Side-chain replacements in a nanobody against a Parcubacteria adenylate kinase

Target, adenylate kinase from the Parcubacteria group: MKQSKILNIFLLGLSGAGKGSQALLLKSKFSLELINTGDLLRAIAENKTVFGQKLSAALKKGHLAPNWLTNYLWLNKLLYIPLNKGVILEGSPRSLEQATLLTEVFNWLGRTNYRAIYLKVSEKEVTKRLLARRICTNCGKIVSLELNPTLKKCPYCGGKLKCRADDTPDAIKNRIAFFHKEVKPVISYFQKQKRLIEINGEGTMEEVHYRILASLKSIK

Starting nanobody, numbered sequentially along the chain: QVQLVESGGGLVQSGDSLRLSCTASGRFSGFIAVGWYRQAPGKRRELVADILNERYIDYADSVKGRFTISRDNTKDTVYLQMNSLKPEDTAVYYCNALSKQNLKSYWGKGTQVTVSS

The predicted pose of the binder on its target:
């Protein structure tokens, strides 16, 4: 059976590893369609339904959403993406169950040119980044307090800054623990298939992006 | 809002050269990547060449050795020198810039390049 050459990417790594920024850069570079399951889950969690409130409570503690919900969300998005358009997934897969379903679906669709990119950042650095992270309530831009710890207002629009609800020390600890329990097997899964690309995720956004691009070019 | 304006397209014969220019309304120093994409009739838009972080240049395999991308920060302009043009190079060529600040792509309106055999 003839295999597609269209690039598909699954971004893996700890929360705070820079996956979101790299997803946007790769989306632009390769004209990919981005599916961000974390954003989809957070949007559902904002609903005032019993379901939304239950999800919100779990996410605030740094717990994972159920596999069935996460799988539904990326599947629903994937169904409407033309096969001649590559896909980049961020926020999934987050468990071995999700990874096996994802590869089964991609292989069935003929989307066989896929790679998992693991952005490696130390737990100490991830924790530092997340504790310093703020979101502007007016324009929605993410701001880091690492270089400007006294900053009180958004430097872009003057709006108020707030912490993301799941960037508390306890929630960060829980997300790190779940990464080791649930995501590390996913990394091994793709490594055994020779589909894993490990990238040093420390340094500037531009340096990390270049490392990803160089690694993708070395794969013929 | 960032505006990108392309110029230099036209009708040429196979083997000819053209030089495309793209000028930004803002300073290019605020962009992580600038470059050129093209779209032929009935085909998807594809990368032709780009410059990442003012230093890393990438070319599509189909244009390597024939096309050269460069930028002039004093004029906030990116150029695409297209040599040894082929009918397969016929497309609308789009300037693209990716903002460092918000990671959004900005596109020009495009300029038509037509290469007759």
């Amino acid at each position: 059976m003839k295999q597609s050459k269209i690039l598909n990417i699954f971004l893996l790594g700890l929360s705070g590893a820079g996956k979101g920024s790299q997803a946007l850069l790769l989306k632009s570079k390769f004209s990919l369609e981005l599916i961000n399951t974390g954003d989809l889950l957070r949007a559902i969690a904002e609903n005032k339904t019993v379901f939304g409130q239950k999800l919100s409570a779990a996410l605030k503690k740094g717990h994972l959403a159920p596999n069935w919900l996460t799988n539904y969300l990326w599947l629903n998005k994937l169904l409407y993406i033309p096969l001649n358009k590559g896909v980049i997934l961020e926020g999934s897969p987050r468990s071995l169950e999700q990874a096996t379903l994802l590869t089964e679906v991609f292989n069935w669709l003929g989307r066989t040119n896929y790679r998992a990119i693991y952005l490696k950042v130390s737990e100490k650095e991830v924790t530092k980044r997340l504790l310093a992270r703020r979101i502007c309530t007016n324009c929605g831009k993410i701001v880091s307090l690492e270089l400007n710890p006294t900053l009180k207002k958004c430097p872009y629009c003057g709006g108020k800054l707030k912490c993301r609800a799941d960037d508390t020390p306890d929630a960060i600890k829980n997300r790190i623990a779940f990464f080791h329990k649930e995501v590390k097997p996913v990394i091994s899964y793709f490594q055994k298939q020779k589909r894993l690309i490990e990238i040093n995720g420390e340094g500037t956004m531009e340096e990390v992006h270049y490392r990803i691009l160089a690694s993708l070019k070395s794969i013929k | 809002q960032v505006q990108l304006v392309e110029s230099g397209g036209g009708l040429v014969q196979s083997g000819d050269s053209l030089r495309l220019s793209c000028t930004a309304s803002g300073r290019f120093s605020g962009f992580i990547a600038v470059g050129w994409y093209r779209q032929a009739p009935g085909k998807r838009r594809e990368l032709v060449a780009d410059i990442l972080n003012e230093r890393y240049i990438d070319y599509a395999d189909s244009v390597k050795g024939r096309f050269t991308i460069s930028r002039d920060n004093t004029k906030d302009t990116v150029y695409l020198q297209m040599n040894s043009l082929k009918p397969e190079d016929t497309a609308v060529y789009y300037c693209n810039a990716l903002s460092k600040q918000n990671l959004k792509s900005y596109w020009g309106k495009g300029t038509q390049v037509t290469v007759s055999s």

All structures and binding effects here are predicted from modelled interfaces, not measured.

1. Against the target, the Asn53Gly/Lys104Glu mutant is predicted to perform better than the starting design. Asn53 in CDR2 rests against target Glu206, whereas glycine only grazes it and binder Leu52 picks up that contact. Removing the side chain may let the loop settle closer. Position 104 in CDR3 has no steady partner either way, and binder Ser105 loses its hydrogen bond to target Ser28. This mutant becomes the template.

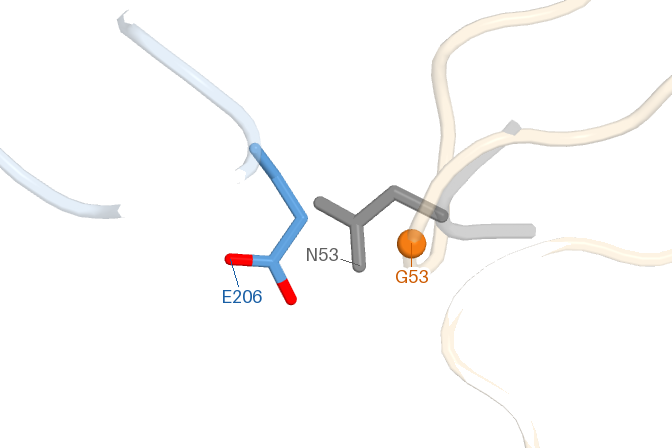
Asn53Gly beside target Glu206, with the old side chain in gray, the new one in orange and target residues in blue. These views use one predicted model apiece and draw its polar contacts as dashes; the description keeps to bonds found in a majority of the models.

2. Ile32Thr/Asp50Thr is a large predicted loss for binding. Ile32 in CDR1 lies against target Met205 and Glu206; threonine keeps the Met205 contact and hydrogen-bonds to Glu206. In CDR2, Asp50's salt bridge to target Lys29 becomes a hydrogen bond. Neutral hydroxyls seem a poor trade for a hydrophobic surface and a charge pair, so the template stays.

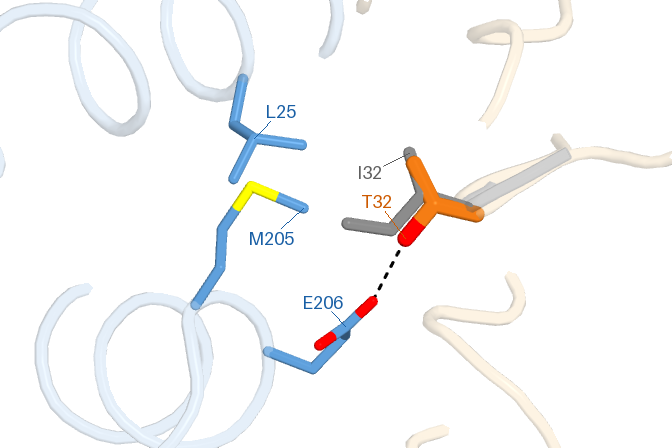
Ile32Thr with target Leu25, Met205 and Glu206.

3. With Leu52Thr/Asn96Asp, predicted binding suffers badly. The mutant cannot be placed reliably on the target, so its contacts are unknown. In the template, Leu52 sits against target Glu206, His209 and Tyr210, a patch that the shorter, more polar threonine may fail to cover. Asn96 in CDR3 only brushes target Ser28.

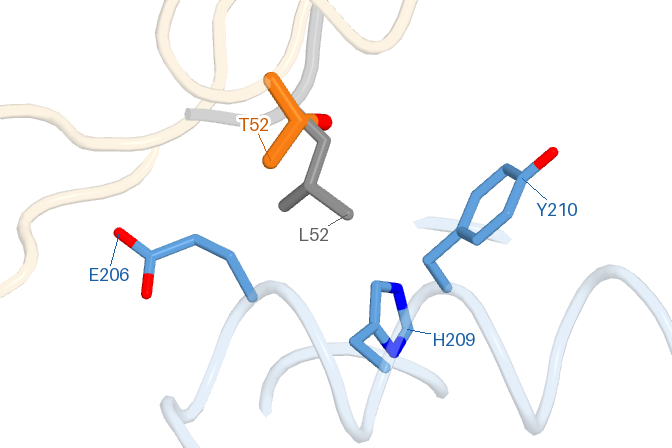
Leu52Thr laid onto the template's pose, with target Glu206, His209 and Tyr210.

4. Carrying Leu52Phe/Tyr56Phe, the binder is impaired in predicted binding relative to the template. Phe52 keeps leucine's partners, reaches target Leu25 and adds a backbone hydrogen bond to target Tyr210. Phe56, also in CDR2, stays against Tyr210 and gains target Leu213. However, binder Ile32 loses target Met205. The larger ring at 52 may nudge CDR1 aside, and the added contacts evidently do not compensate.

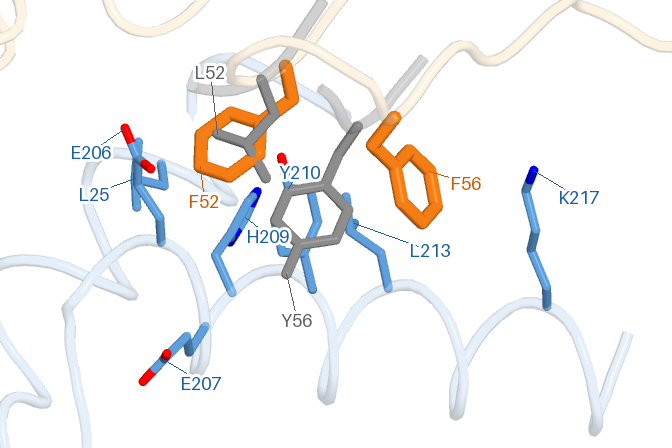
Leu52Phe/Tyr56Phe among target residues including Leu25, His209, Tyr210 and Leu213.

5. Should the binder carry Asp50Leu/Asp58Glu, its affinity is expected to fall sharply. No dependable binding mode emerges. In the template, both CDR2 aspartates form salt bridges with target Lys29, and Asp58 also pairs with target Lys217. Leucine removes a charge and glutamate extends the other by a methylene, either of which could upset that arrangement.

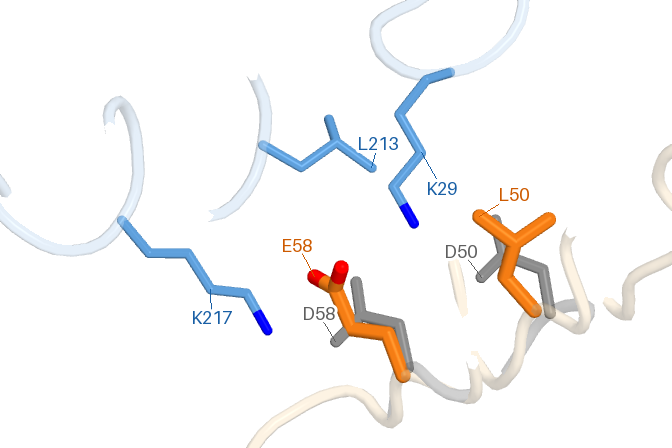
Asp50Leu/Asp58Glu superposed on the template's pose, with target Lys29, Leu213 and Lys217.

6. The Asp50His/Gly53Lys mutant performs far worse than the template in the prediction, and its position on the target is uncertain. Histidine cannot supply the negative charge that Asp50 offers target Lys29. Lysine at 53 could in principle pair with target Glu206, but it also puts a long side chain where the template has none.

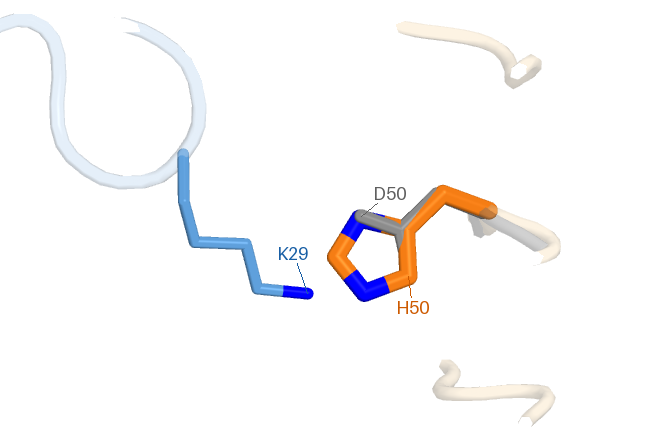
Asp50His overlaid on the template's pose, beside target Lys29.

7. Ile32Lys/Leu52Lys is a heavy loss for computed binding, again without a trustworthy model of the complex. Between them, the original residues cover target Met205, Glu206, His209 and Tyr210. Burying charged amines against that surface is probably costly, even with a glutamate nearby.

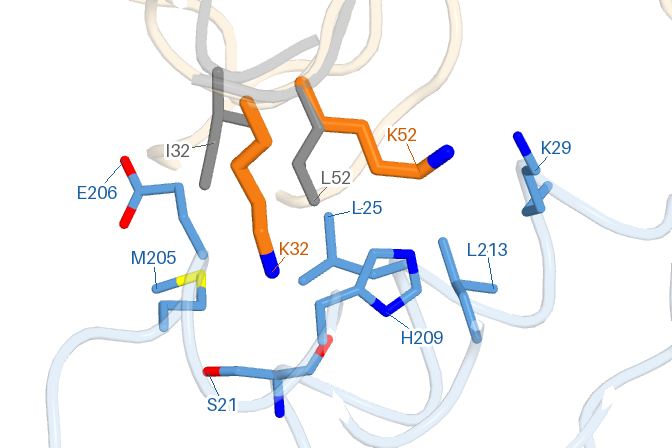
Ile32Lys/Leu52Lys laid onto the template's pose, with target residues including Leu25, Met205, Glu206 and His209.

8. With Ile32Val/Gly53Leu, modelled binding drops steeply, and the docking is too uncertain to interpret. Valine trims a carbon from the side chain that meets target Met205 and Glu206, while leucine adds bulk beside Glu206. A looser fit at 32 and crowding at 53 are both plausible, and this pair cannot separate them.

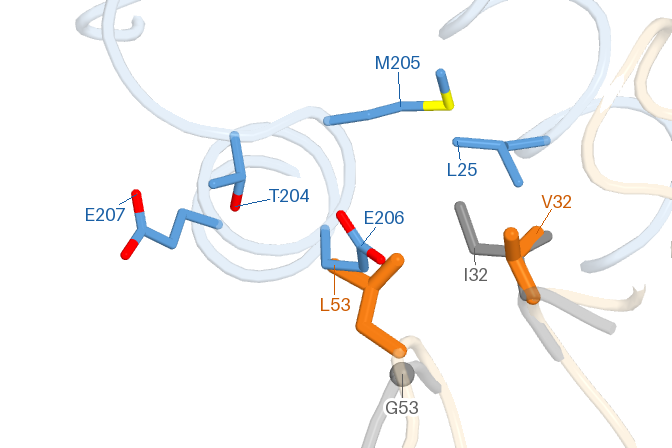
Ile32Val/Gly53Leu superposed on the template's pose, with target Leu25 and Thr204 through Glu207.

9. Carrying Leu98Ile/Asn102Thr, the binder has better predicted binding than the template. Both sites are in CDR3. Leu98 touches target Leu25 and Ser28, and isoleucine keeps only the hydrophobic Leu25. Asn102 merely skims target Lys141, whereas threonine settles against target Tyr156. Its methyl group may suit the aromatic ring, though either replacement could be responsible. Both go into the template.

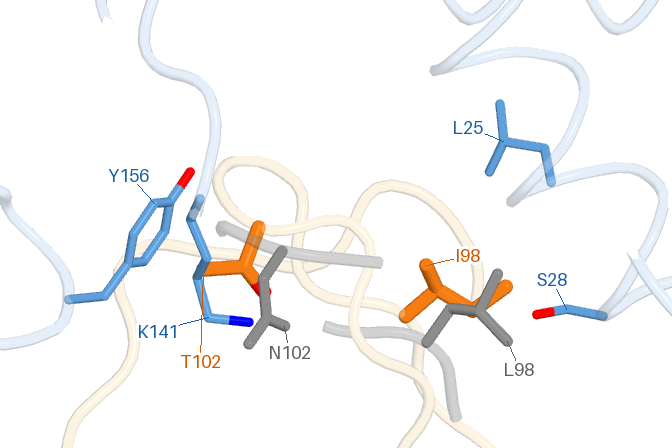
Leu98Ile/Asn102Thr with target Leu25, Ser28, Lys141 and Tyr156.

10. Should the binder carry Ile32Glu/Leu103Val, its predicted affinity falls a long way. Ile32 in the current template contacts target Leu25, Met205 and Glu206. Glutamate loses Leu25 and, despite a hydrogen bond to the Glu206 backbone, brings like charges together. In CDR3, Val103 retains leucine's contacts with target Ser21, Leu24 and Met205 and adds Leu25. That makes position 32 the likelier source of the loss.

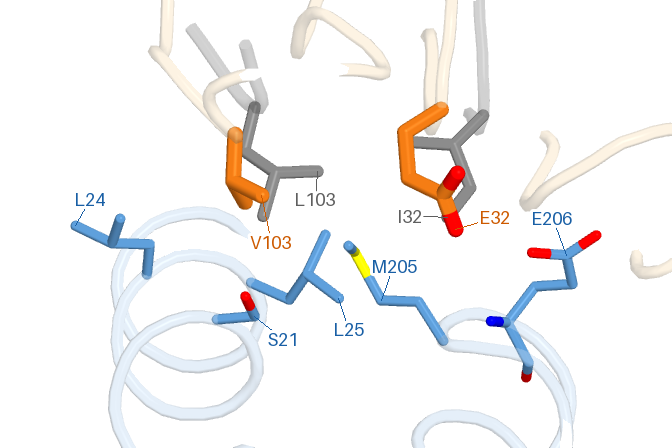
Ile32Glu/Leu103Val with target Ser21, Leu24, Leu25, Met205 and Glu206.

11. Against the target, the Ile32Tyr/Thr102Ile mutant is predicted to do much worse than the template. Tyr32 keeps target Met205 and Glu206 but loses Leu25, while Ile102 adds target Pro155 to its Tyr156 contact. Elsewhere, binder Leu52 loses target Tyr210, and binder Leu103 loses target Ser21 and Leu24. New contacts appear at binder Gln1, Tyr37 and Arg45, suggesting that the extra bulk shifts the whole nanobody.

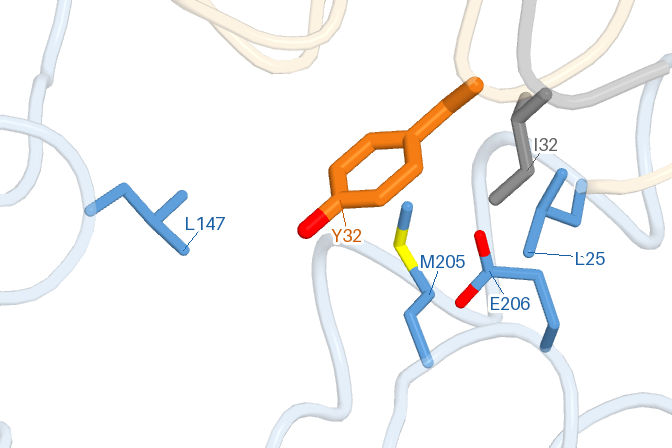
Ile32Tyr with target Leu25, Leu147, Met205 and Glu206.

12. Gly53Val/Thr102Tyr is a predicted loss for binding. Valine makes fuller contact with target Glu206 than glycine does. Tyr102 lies against target Pro155 and Tyr156 and hydrogen-bonds to the Tyr156 backbone. These gains do not explain the result; one possibility is that the β-branched valine strains a loop conformation that glycine adopts easily.

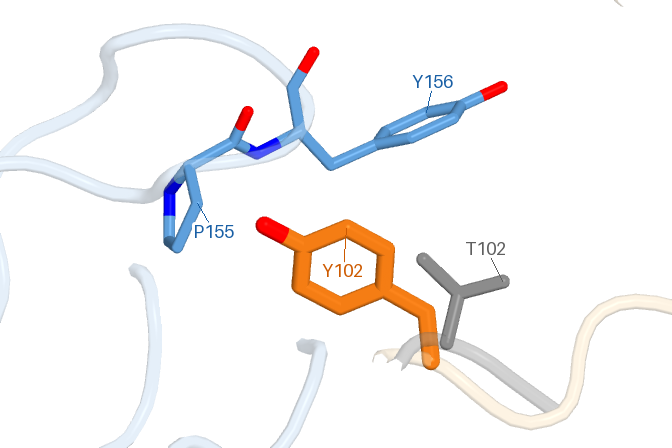
Thr102Tyr beside target Pro155 and Tyr156.

13. With Gly53Asp/Tyr56Val, computed binding suffers severely. Asp53 puts a negative charge next to target Glu206, and binder Leu52 loses its contact there. Val56 has no steady partner, where tyrosine lay against target Tyr210. Binder Arg55 and Ile57 now meet Tyr210 instead, so CDR2 appears to rearrange, perhaps because of both the repulsion and the missing ring.

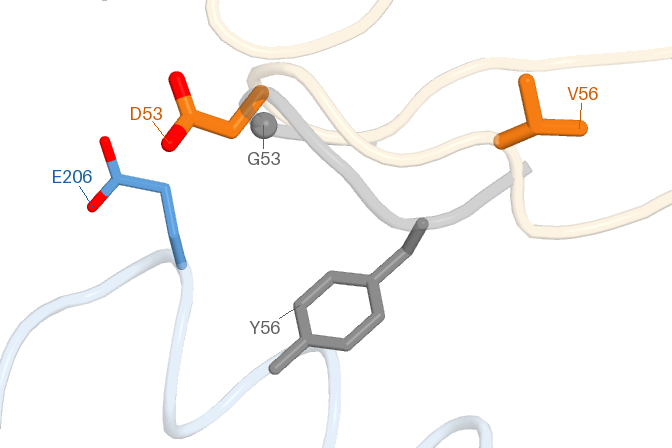
Gly53Asp/Tyr56Val with target Glu206, the template laid onto the mutant's pose.

14. Carrying Ala33Val/Ser105Glu, the binder improves on the template in predicted binding. Position 33 in CDR1 has no steady target contact before or after, and position 105 in CDR3 only grazes target Ser28 in both. The contacts therefore leave the gain unexplained, although loop support or longer-range electrostatics could contribute. The template takes on both replacements.

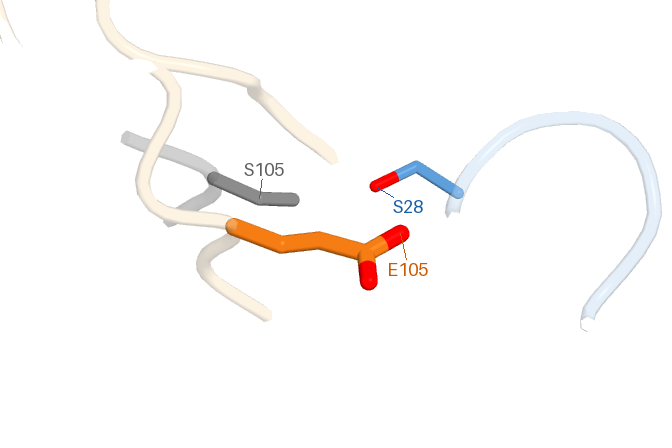
Ser105Glu beside target Ser28.

15. Should the binder carry Asp50Met/Tyr56Trp, its affinity is predicted to drop greatly. Methionine still touches target Lys29 but cannot form the salt bridge. Trp56 keeps target Tyr210 and spreads onto Glu206 and Glu207. Binder Glu104 gains a salt bridge to target Lys141 and a contact with Tyr156, while binder Gln101 loses Tyr156 and Leu103 loses target Leu25. The new contacts apparently cannot make up for what is lost, probably above all the charge at 50.

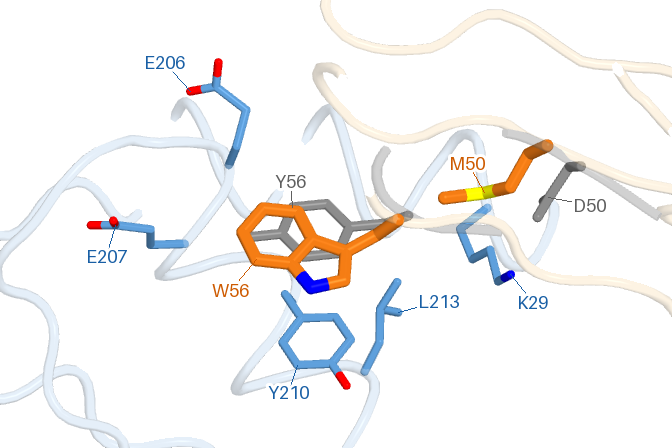
Asp50Met/Tyr56Trp with target Lys29, Glu206, Glu207, Tyr210 and Leu213.

The best design overall is mutant 14, which carries Ala33Val/Asn53Gly/Leu98Ile/Asn102Thr/Lys104Glu/Ser105Glu. Its interface is modelled with confidence, and its predicted binding is far better than that of the starting nanobody.

Final sequence: QVQLVESGGGLVQSGDSLRLSCTASGRFSGFIVVGWYRQAPGKRRELVADILGERYIDYADSVKGRFTISRDNTKDTVYLQMNSLKPEDTAVYYCNAISKQTLEEYWGKGTQVTVSS

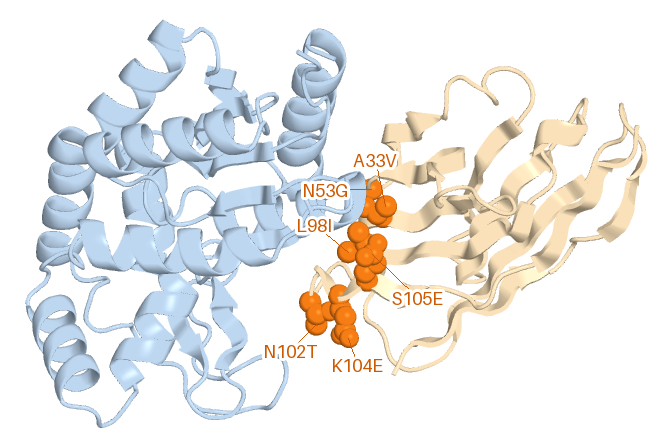
The whole final complex, with the target in pale blue, the binder in pale orange and side chains that differ from the start as orange spheres.

For this target, the predictions favor medium-sized aliphatic side chains against a largely helical surface. Binder Ile32, Ile98 and Leu103 converge on target Leu25, with Ile32 and Leu103 also covering Met205. Binder Leu52 lies against target Glu206, His209 and Tyr210, and binder Tyr56 supplies an aromatic partner for Tyr210.

They also favor complementary charges around that core: binder Asp50 and Asp58 for target Lys29, Asp58 for Lys217, and binder Lys100 for target Glu206. At the edge, binder Gln101 meets target Tyr156. Glycine is preferred at binder position 53, and threonine at 102 fares better than the bulkier residues tried.

The changes to avoid are removing the charge at binder position 50, placing an acid at 32 or 53 next to target Glu206, and making 32 or 52 polar or aromatic. Extra contacts from larger side chains do not guarantee better predicted binding. Since every mutant carries a pair of replacements, these preferences are inferred from recurring patterns, and no single replacement is tested alone.